# Side-chain swaps in a minibinder against methylated-DNA--protein-cysteine methyltransferase

The target is methylated-DNA--protein-cysteine methyltransferase from Desulfovibrionaceae.

Target sequence: MTRSELLAYGPLALELTWDAGWLASIRPRWAQDGETSRIATAHGRALQEAFARYVAGERVTWPELPVDLAALPPFFRAVLTELARIPAGETLSYGELAARCGRPGAARAVGQAMARNPWPLVYPCHRVLAAGGRIGGYGPGLEMKRWLLGLEGKLPA

Starting binder sequence: MSKEEEKIEKIKKAVKQFKKMMNFLSRQLKKAIESGDIEAIIRVAQLLKNHTIIFRQILEEILSE

Backbone model:
Amino acid sequence: MTRSELLAYGPLALELTWDAGWLASIRPRWAQDGETSRIATAHGRALQEAFARYVAGERVTWPELPVDLAALPPFFRAVLTELARIPAGETLSYGELAARCGRPGAARAVGQAMARNPWPLVYPCHRVLAAGGRIGGYGPGLEMKRWLLGLEGKLPA
Amino acid sequence: MSKEEEKIEKIKKAVKQFKKMMNFLSRQLKKAIESGDIEAIIRVAQLLKNHTIIFRQILEEILSE
Repeated sequence: MTRSELLAYGPLALELTWDAGWLASIRPRWAQDGETSRIATAHGRALQEAFARYVAGERVTWPELPVDLAALPPFFRAVLTELARIPAGETLSYGELAARCGRPGAARAVGQAMARNPWPLVYPCHRVLAAGGRIGGYGPGLEMKRWLLGLEGKLPA
Repeated sequence: MSKEEEKIEKIKKAVKQFKKMMNFLSRQLKKAIESGDIEAIIRVAQLLKNHTIIFRQILEEILSE
């Protein structure tokens, strides 16, 4: 039931993992030299188009993807919902995101939820920074977080 | 491996990734010029600036370890 796709463009790649028609995960990483996309789904083709424009520095709207948000615990779902509203070029602190989720003071819980984010980039946890604009954590790696923010025109501290 | 050698290895990797990004952006700039797309030229120029600053930040972090 598990299937994979690879989206590659320029220096970046996204590994997509599918499970029973749901997009189980997205994993951003650096593309290998000469690596090309391996796409088998209409969703993968739509995402490839947006991804290529994003890597070129354009503002994009990600296509709708079959992600199973209803299967997530309510707070985790709230965090991802609020993440999706942060535009490219903007950032929030962990505390600001917690307040948007209705739980001011829950910055640590927000950080834990974002560490488990199955769909980085599309649910843009890289746009959440620590106090004073410090980079914070990022599952795909802090260099990747900085590069993604640079593509979006936001330079972290 | 000493701490100095570890820092040098991290720097080498960062330089390699930065060179790949700069090569990609150079190709994007060439395409934008050939198409006469002024917005794209400006966008790529901004990305070149941003990623040079980001590269410096990455080096500073490695050196501060």

Every verdict on binding here comes from scoring the interface of a predicted structure, so structures and outcomes alike are computed rather than measured.

## Round 1: N50S

What happens when serine replaces N50 in the binder's second helix?

Prediction: Predicted affinity decreases, and the starting sequence remains the working design. Asparagine hydrogen-bonds to the backbone of target G150 and rests against target L155, whereas serine only touches G150. Binder H51 also rearranges its contacts. Serine is polar too, but is probably too short to reproduce the backbone bond.

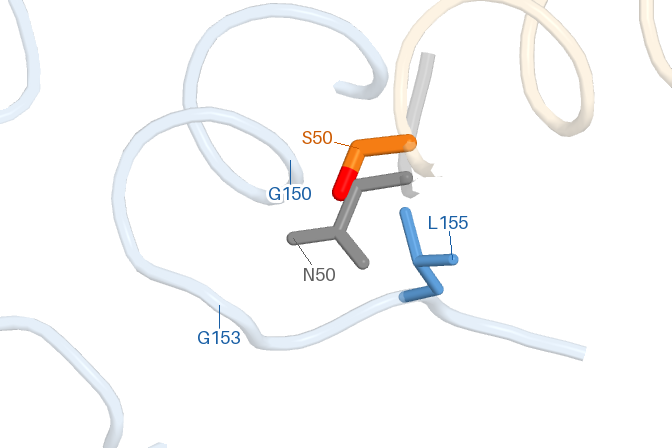
N50S beside target G150, G153 and L155, with the old side chain gray, the new one orange and target residues blue. Only one of the repeated predictions is pictured each time, with dashes for its possible hydrogen bonds; the discussion ignores those that don't recur across predictions.

## Round 2: E61D

Does it matter if binder E61, in the second helix, is shortened to aspartate?

Prediction: The score is about level, and the swap is not kept. Either acid forms a salt bridge with target R146, which suggests that negative charge counts for more here than exact length.

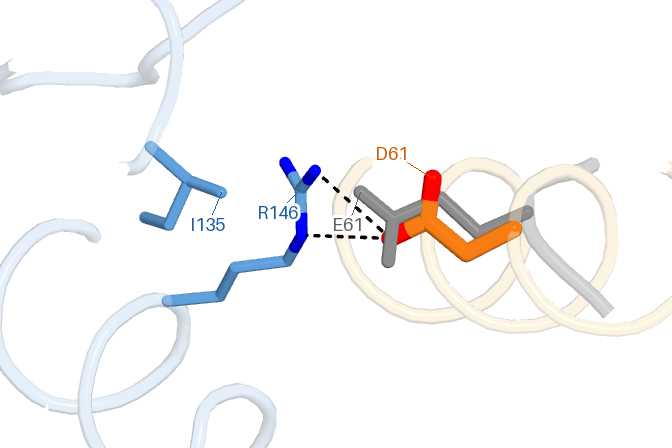
E61D with target I135 and R146.

## Round 3: F18Y

How does the binder fare when F18, in its first helix, becomes tyrosine?

Prediction: Predicted affinity hardly moves, so F18 stays. Phenylalanine lies against target W147, while tyrosine, with its added hydroxyl, makes no lasting contact with the target. This particular aromatic contact seems to contribute little.

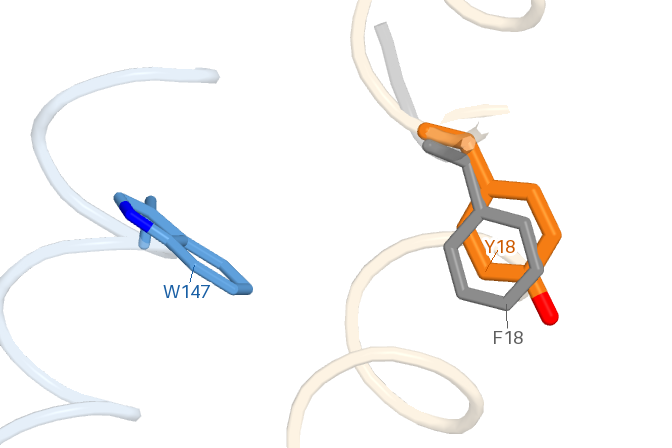
F18Y near target W147.

## Round 4: L47Y

What follows from putting tyrosine in place of L47 in the binder's second helix?

Prediction: The variant is far inferior by the score and is dropped. Leucine makes a hydrophobic contact with target L151. Tyrosine keeps it and adds a hydrogen bond to the backbone of target G57, but its neighbours suffer: binder R43 loses contact with target G57, and binder N50 and H51 lose their bonds to the backbone of target G150 and W147, respectively. The larger ring probably keeps the helix from sitting closely.

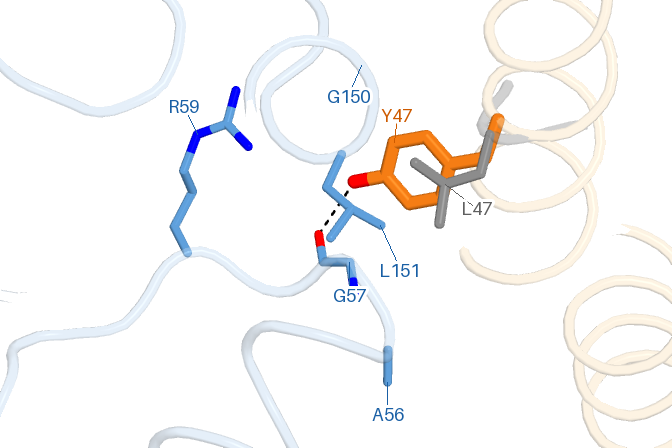
L47Y among target A56, G57, R59, G150 and L151.

## Round 5: R43A

Binder R43, in the second helix, is trimmed to alanine. What is the result?

Prediction: Predicted affinity decreases sharply, and the working design keeps R43. Arginine hydrogen-bonds to the backbone of target A56, lies along target G57 and E58, and forms a salt bridge with E58. With alanine, the binder cannot be placed reliably on the target, so there are no new contacts to read. A methyl group offers neither charge nor reach, and the arginine plausibly serves as an anchor.

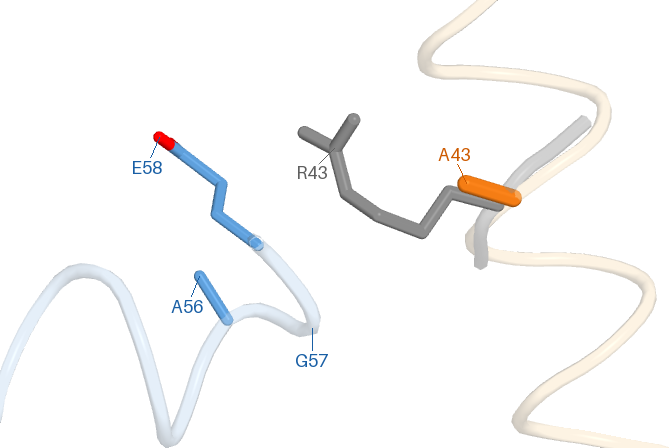
R43A with target A56, G57 and E58.

## Round 6: H51R

How does arginine compare with H51 in the binder's second helix?

Prediction: By the score, arginine is inferior, and histidine stays. H51 bonds to the backbone of target W147 and nestles among target W147, G150 and L151. Arginine retains only the contact with W147, without the bond, and adds a salt bridge to target E143. Binder M21 also picks up target W30. A long, charged side chain may be costly to bury by this largely nonpolar patch, even with a salt bridge.

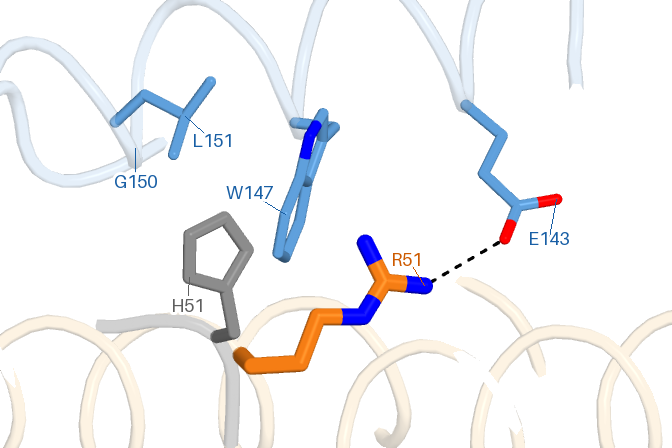
H51R alongside target E143, W147, G150 and L151.

## Round 7: K20Y

What does exchanging K20 for tyrosine do in the binder's first helix?

Prediction: The swap decreases predicted affinity and is set aside. Lysine forms a salt bridge with target D33. Tyrosine instead bonds to the backbone of target G10 and leans on target P11. These contacts apparently do not repay the loss of the charge pair.

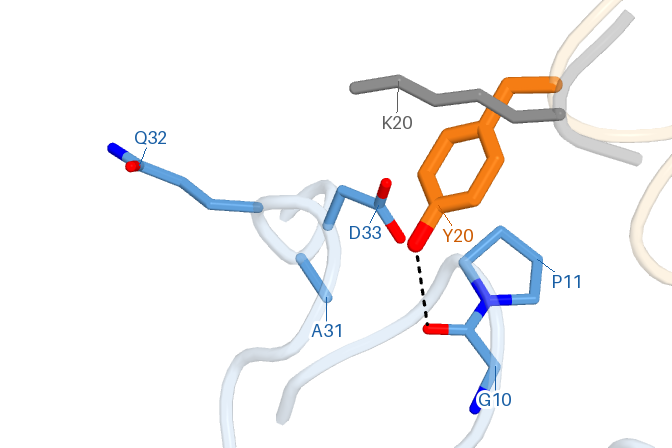
K20Y with target G10, P11, A31, Q32 and D33.

## Round 8: A14L

Does the outcome change when binder A14, in the first helix, grows into leucine?

Prediction: The two designs score about the same, and A14 is retained. Alanine only grazes target E143, and leucine finds no stable partner on the target. Elsewhere, binder I58 gains a contact with target R146, to no evident benefit. The added hydrophobic bulk seems to have little to cover.

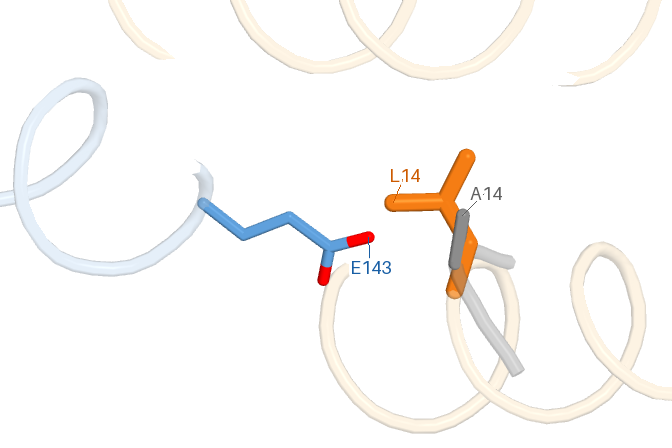
A14L near target E143.

## Round 9: R43W

What happens with tryptophan in place of R43 in the binder's second helix?

Prediction: This design is greatly inferior by the score and is discarded. Arginine's hold on target A56, G57 and E58 gives way to a complex too uncertain to interpret. Since both alanine and tryptophan fare badly, bulk alone is unlikely to be what this position supplies. The positive charge facing target E58 is a better candidate.

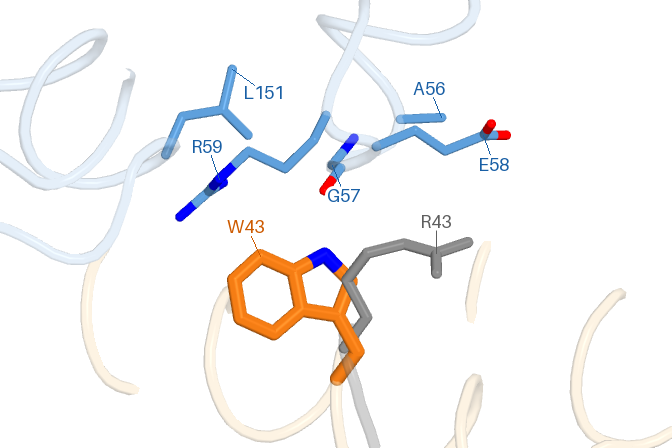
R43W among target A56, G57, E58, R59 and L151.

## Round 10: Q28L

Binder Q28, in the first helix, becomes leucine. How does the design respond?

Prediction: Predicted affinity increases, and Q28L enters the working design. Glutamine merely brushes target Y9 and A56, whereas leucine settles against A56. An alanine's methyl group offers nothing for an amide to hydrogen-bond with, so a nonpolar partner probably suits it better.

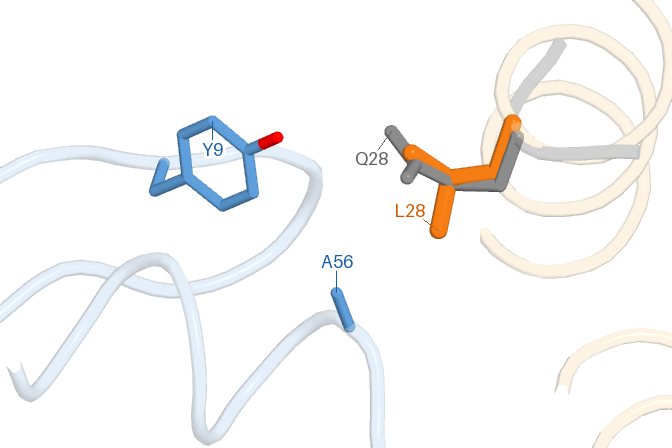
Q28L beside target Y9 and A56.

## Round 11: I54Y

With Q28L in place, what is the effect of tyrosine at I54 in the binder's second helix?

Prediction: Predicted affinity is essentially unchanged, and the swap is not adopted. Isoleucine touches target R146, W147 and L155. Tyrosine leaves W147, spreads over target R146, L149, G150, L155 and P156, and bonds to the backbone of target K154. Binder I53 gains contact with target P156, while binder Q57 loses its bond to that residue's backbone. The gains and losses may cancel, despite the wider footprint.

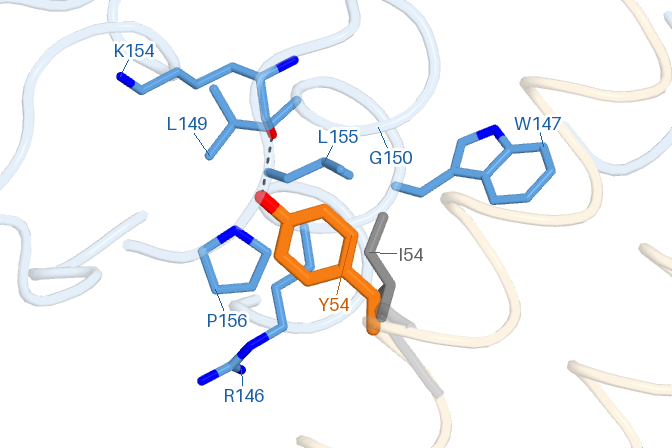
I54Y with target R146, W147, L149, G150, K154, L155 and P156.

## Round 12: I54V

How does valine compare with I54 at the same binder position?

Prediction: Valine is superior by the score, so I54V joins Q28L in the working design. Shorter by one carbon, it still meets target R146 and W147 but no longer reaches target L155. Binder N50 also loses L155, while binder I58 gains target W147. The helix may seat a little differently, although the contacts alone do not explain the gain. Tyrosine's neutral result rules out a simple trend with size.

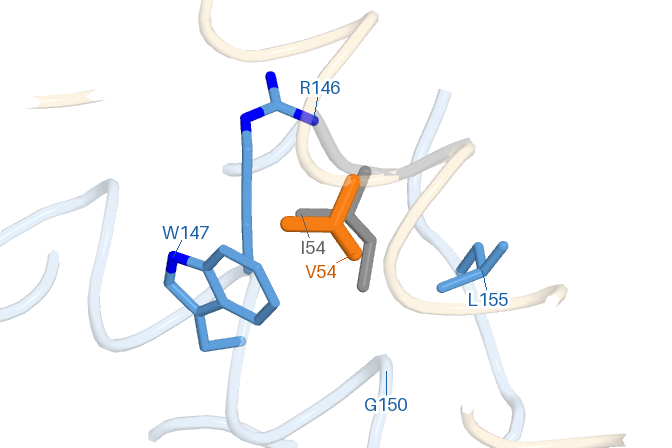
I54V near target R146, W147, G150 and L155.

## Round 13: H51I

What comes of replacing H51 with isoleucine in the binder's second helix?

Prediction: The variant roughly ties with the working design, which keeps H51. Isoleucine stays against target W147 but gives up histidine's backbone bond and its contacts with target G150 and L151. Binder L47 gains contact with target A56. The bond therefore looks dispensable, and arginine's poorer result here more likely reflects its charge or length.

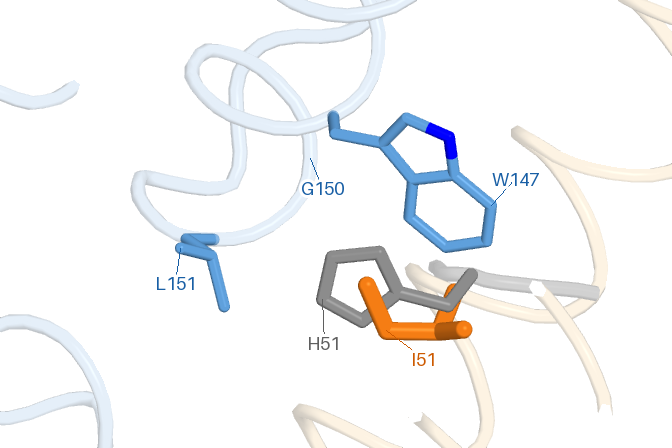
H51I beside target W147, G150 and L151.

## Round 14: R43Y

Where does predicted affinity go when binder R43, in the second helix, becomes tyrosine?

Prediction: It decreases steeply, and arginine remains. Tyrosine touches target G57 and bonds to its backbone, but lacks the salt bridge to target E58 and the bond to target A56. Binder L47 also loses target G57, and binder H51 loses its backbone bond to target W147. A new bond from binder K20 to the backbone of target A31 does not make up the difference. All three replacements point to a need for arginine's combination of charge, reach and hydrogen bonding.

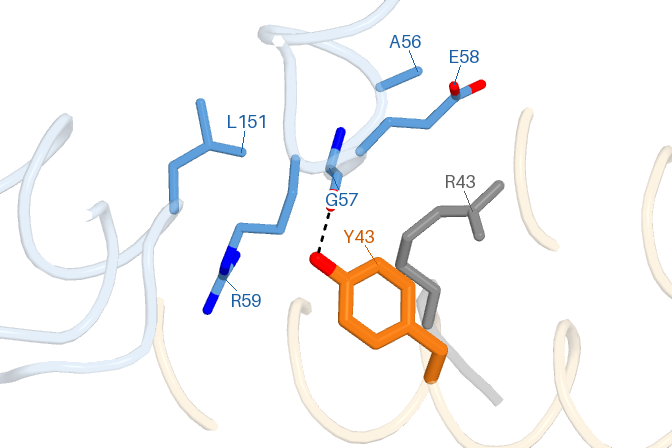
R43Y among target A56, G57, E58, R59 and L151.

## Round 15: Q17R

What does arginine do in place of Q17 in the binder's first helix?

Prediction: The swap increases predicted affinity and is carried forward with Q28L + I54V. Glutamine contacts only target W30. Arginine keeps that contact, extends to target W147 and E143, and forms a salt bridge with E143. Nearby, binder K16 gains a salt bridge to target D33 and binder K20 bonds to the backbone of target A31, although binder I58 loses target W147. Arginine probably suits this site because it can lie along aromatic rings while presenting its charge to an acid.

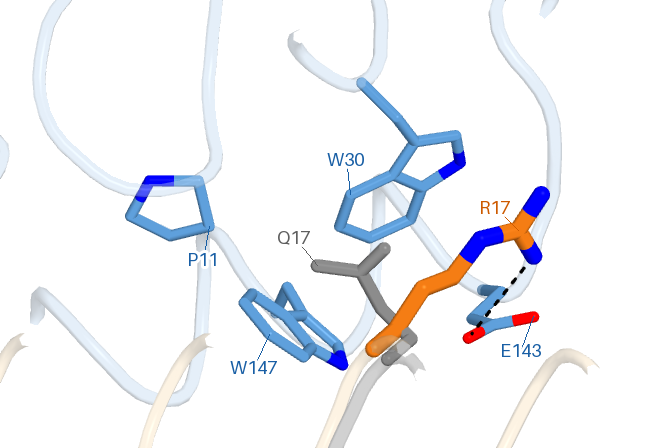
Q17R with target P11, W30, E143 and W147.

## Round 16: Q57N

How does the design fare when binder Q57, in the second helix, is shortened to asparagine?

Prediction: Asparagine is inferior by the score, so Q57 stays. Glutamine lies against target R146 and hydrogen-bonds both to it and to the backbone of target P156. Asparagine only skims those residues. Binder K16 also loses its salt bridge to target D33, while binder L47 gains target A56. The amide group is the same, so lost reach is the likely cause.

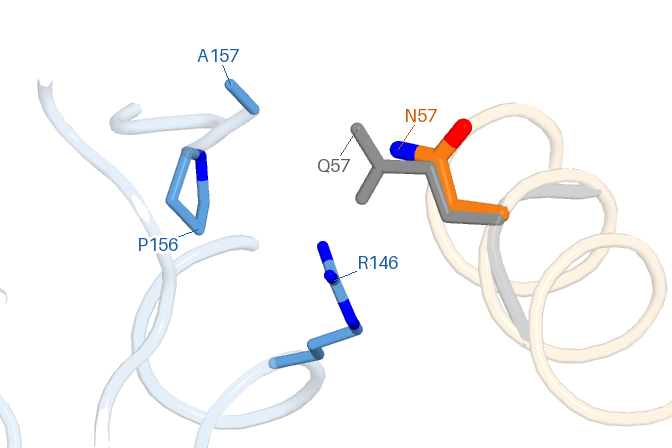
Q57N near target R146, P156 and A157.

## The resulting design: Q17R + Q28L + I54V

The best design overall carries Q17R + Q28L + I54V. It is far superior to the start by the score, and its interface is predicted with confidence.

Final binder sequence: MSKEEEKIEKIKKAVKRFKKMMNFLSRLLKKAIESGDIEAIIRVAQLLKNHTIVFRQILEEILSE

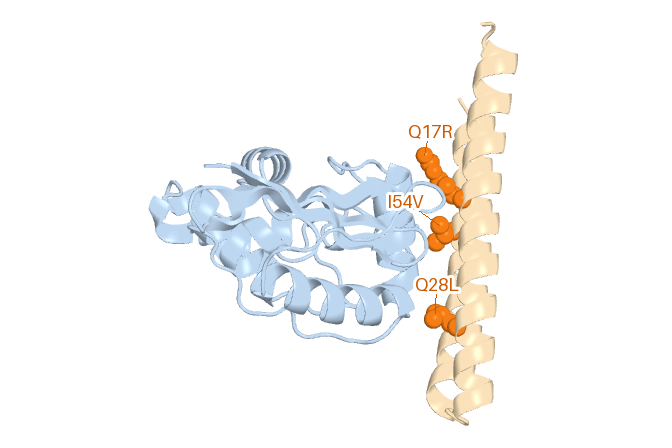
The whole final complex, with the target pale blue, the binder pale orange and the side chains changed by Q17R + Q28L + I54V as orange spheres.

## What this target wants from a binder

The predictions favor charges matched to the target's own. Foremost is binder R43, facing target E58 and the backbone of A56. Binder R17 pairs with target E143 beside W30 and W147, and binder K16 and K20 meet target D33. Opposite target R146, either acid serves at binder position 61.

They also favor amides long enough to reach the target's backbone: binder N50 for target G150, and binder Q57 for target P156 as well as the R146 side chain.

Nonpolar side chains of moderate size do well at binder L28, L47 and V54, against target A56, L151 and W147, respectively. Binder position 51 accepts histidine or isoleucine. Binder M21 and F24 cover the area around target P11, and binder I53 and I58 add contacts, but these positions are untested.

The predictions argue most strongly against replacing binder R43 with alanine or an aromatic residue, and against tyrosine at binder position 47. They also disfavor shortening binder N50 or Q57, arginine at binder position 51, and tyrosine in place of binder K20. A new hydrogen bond or salt bridge is best weighed against the contacts it displaces, including those of neighbouring residues.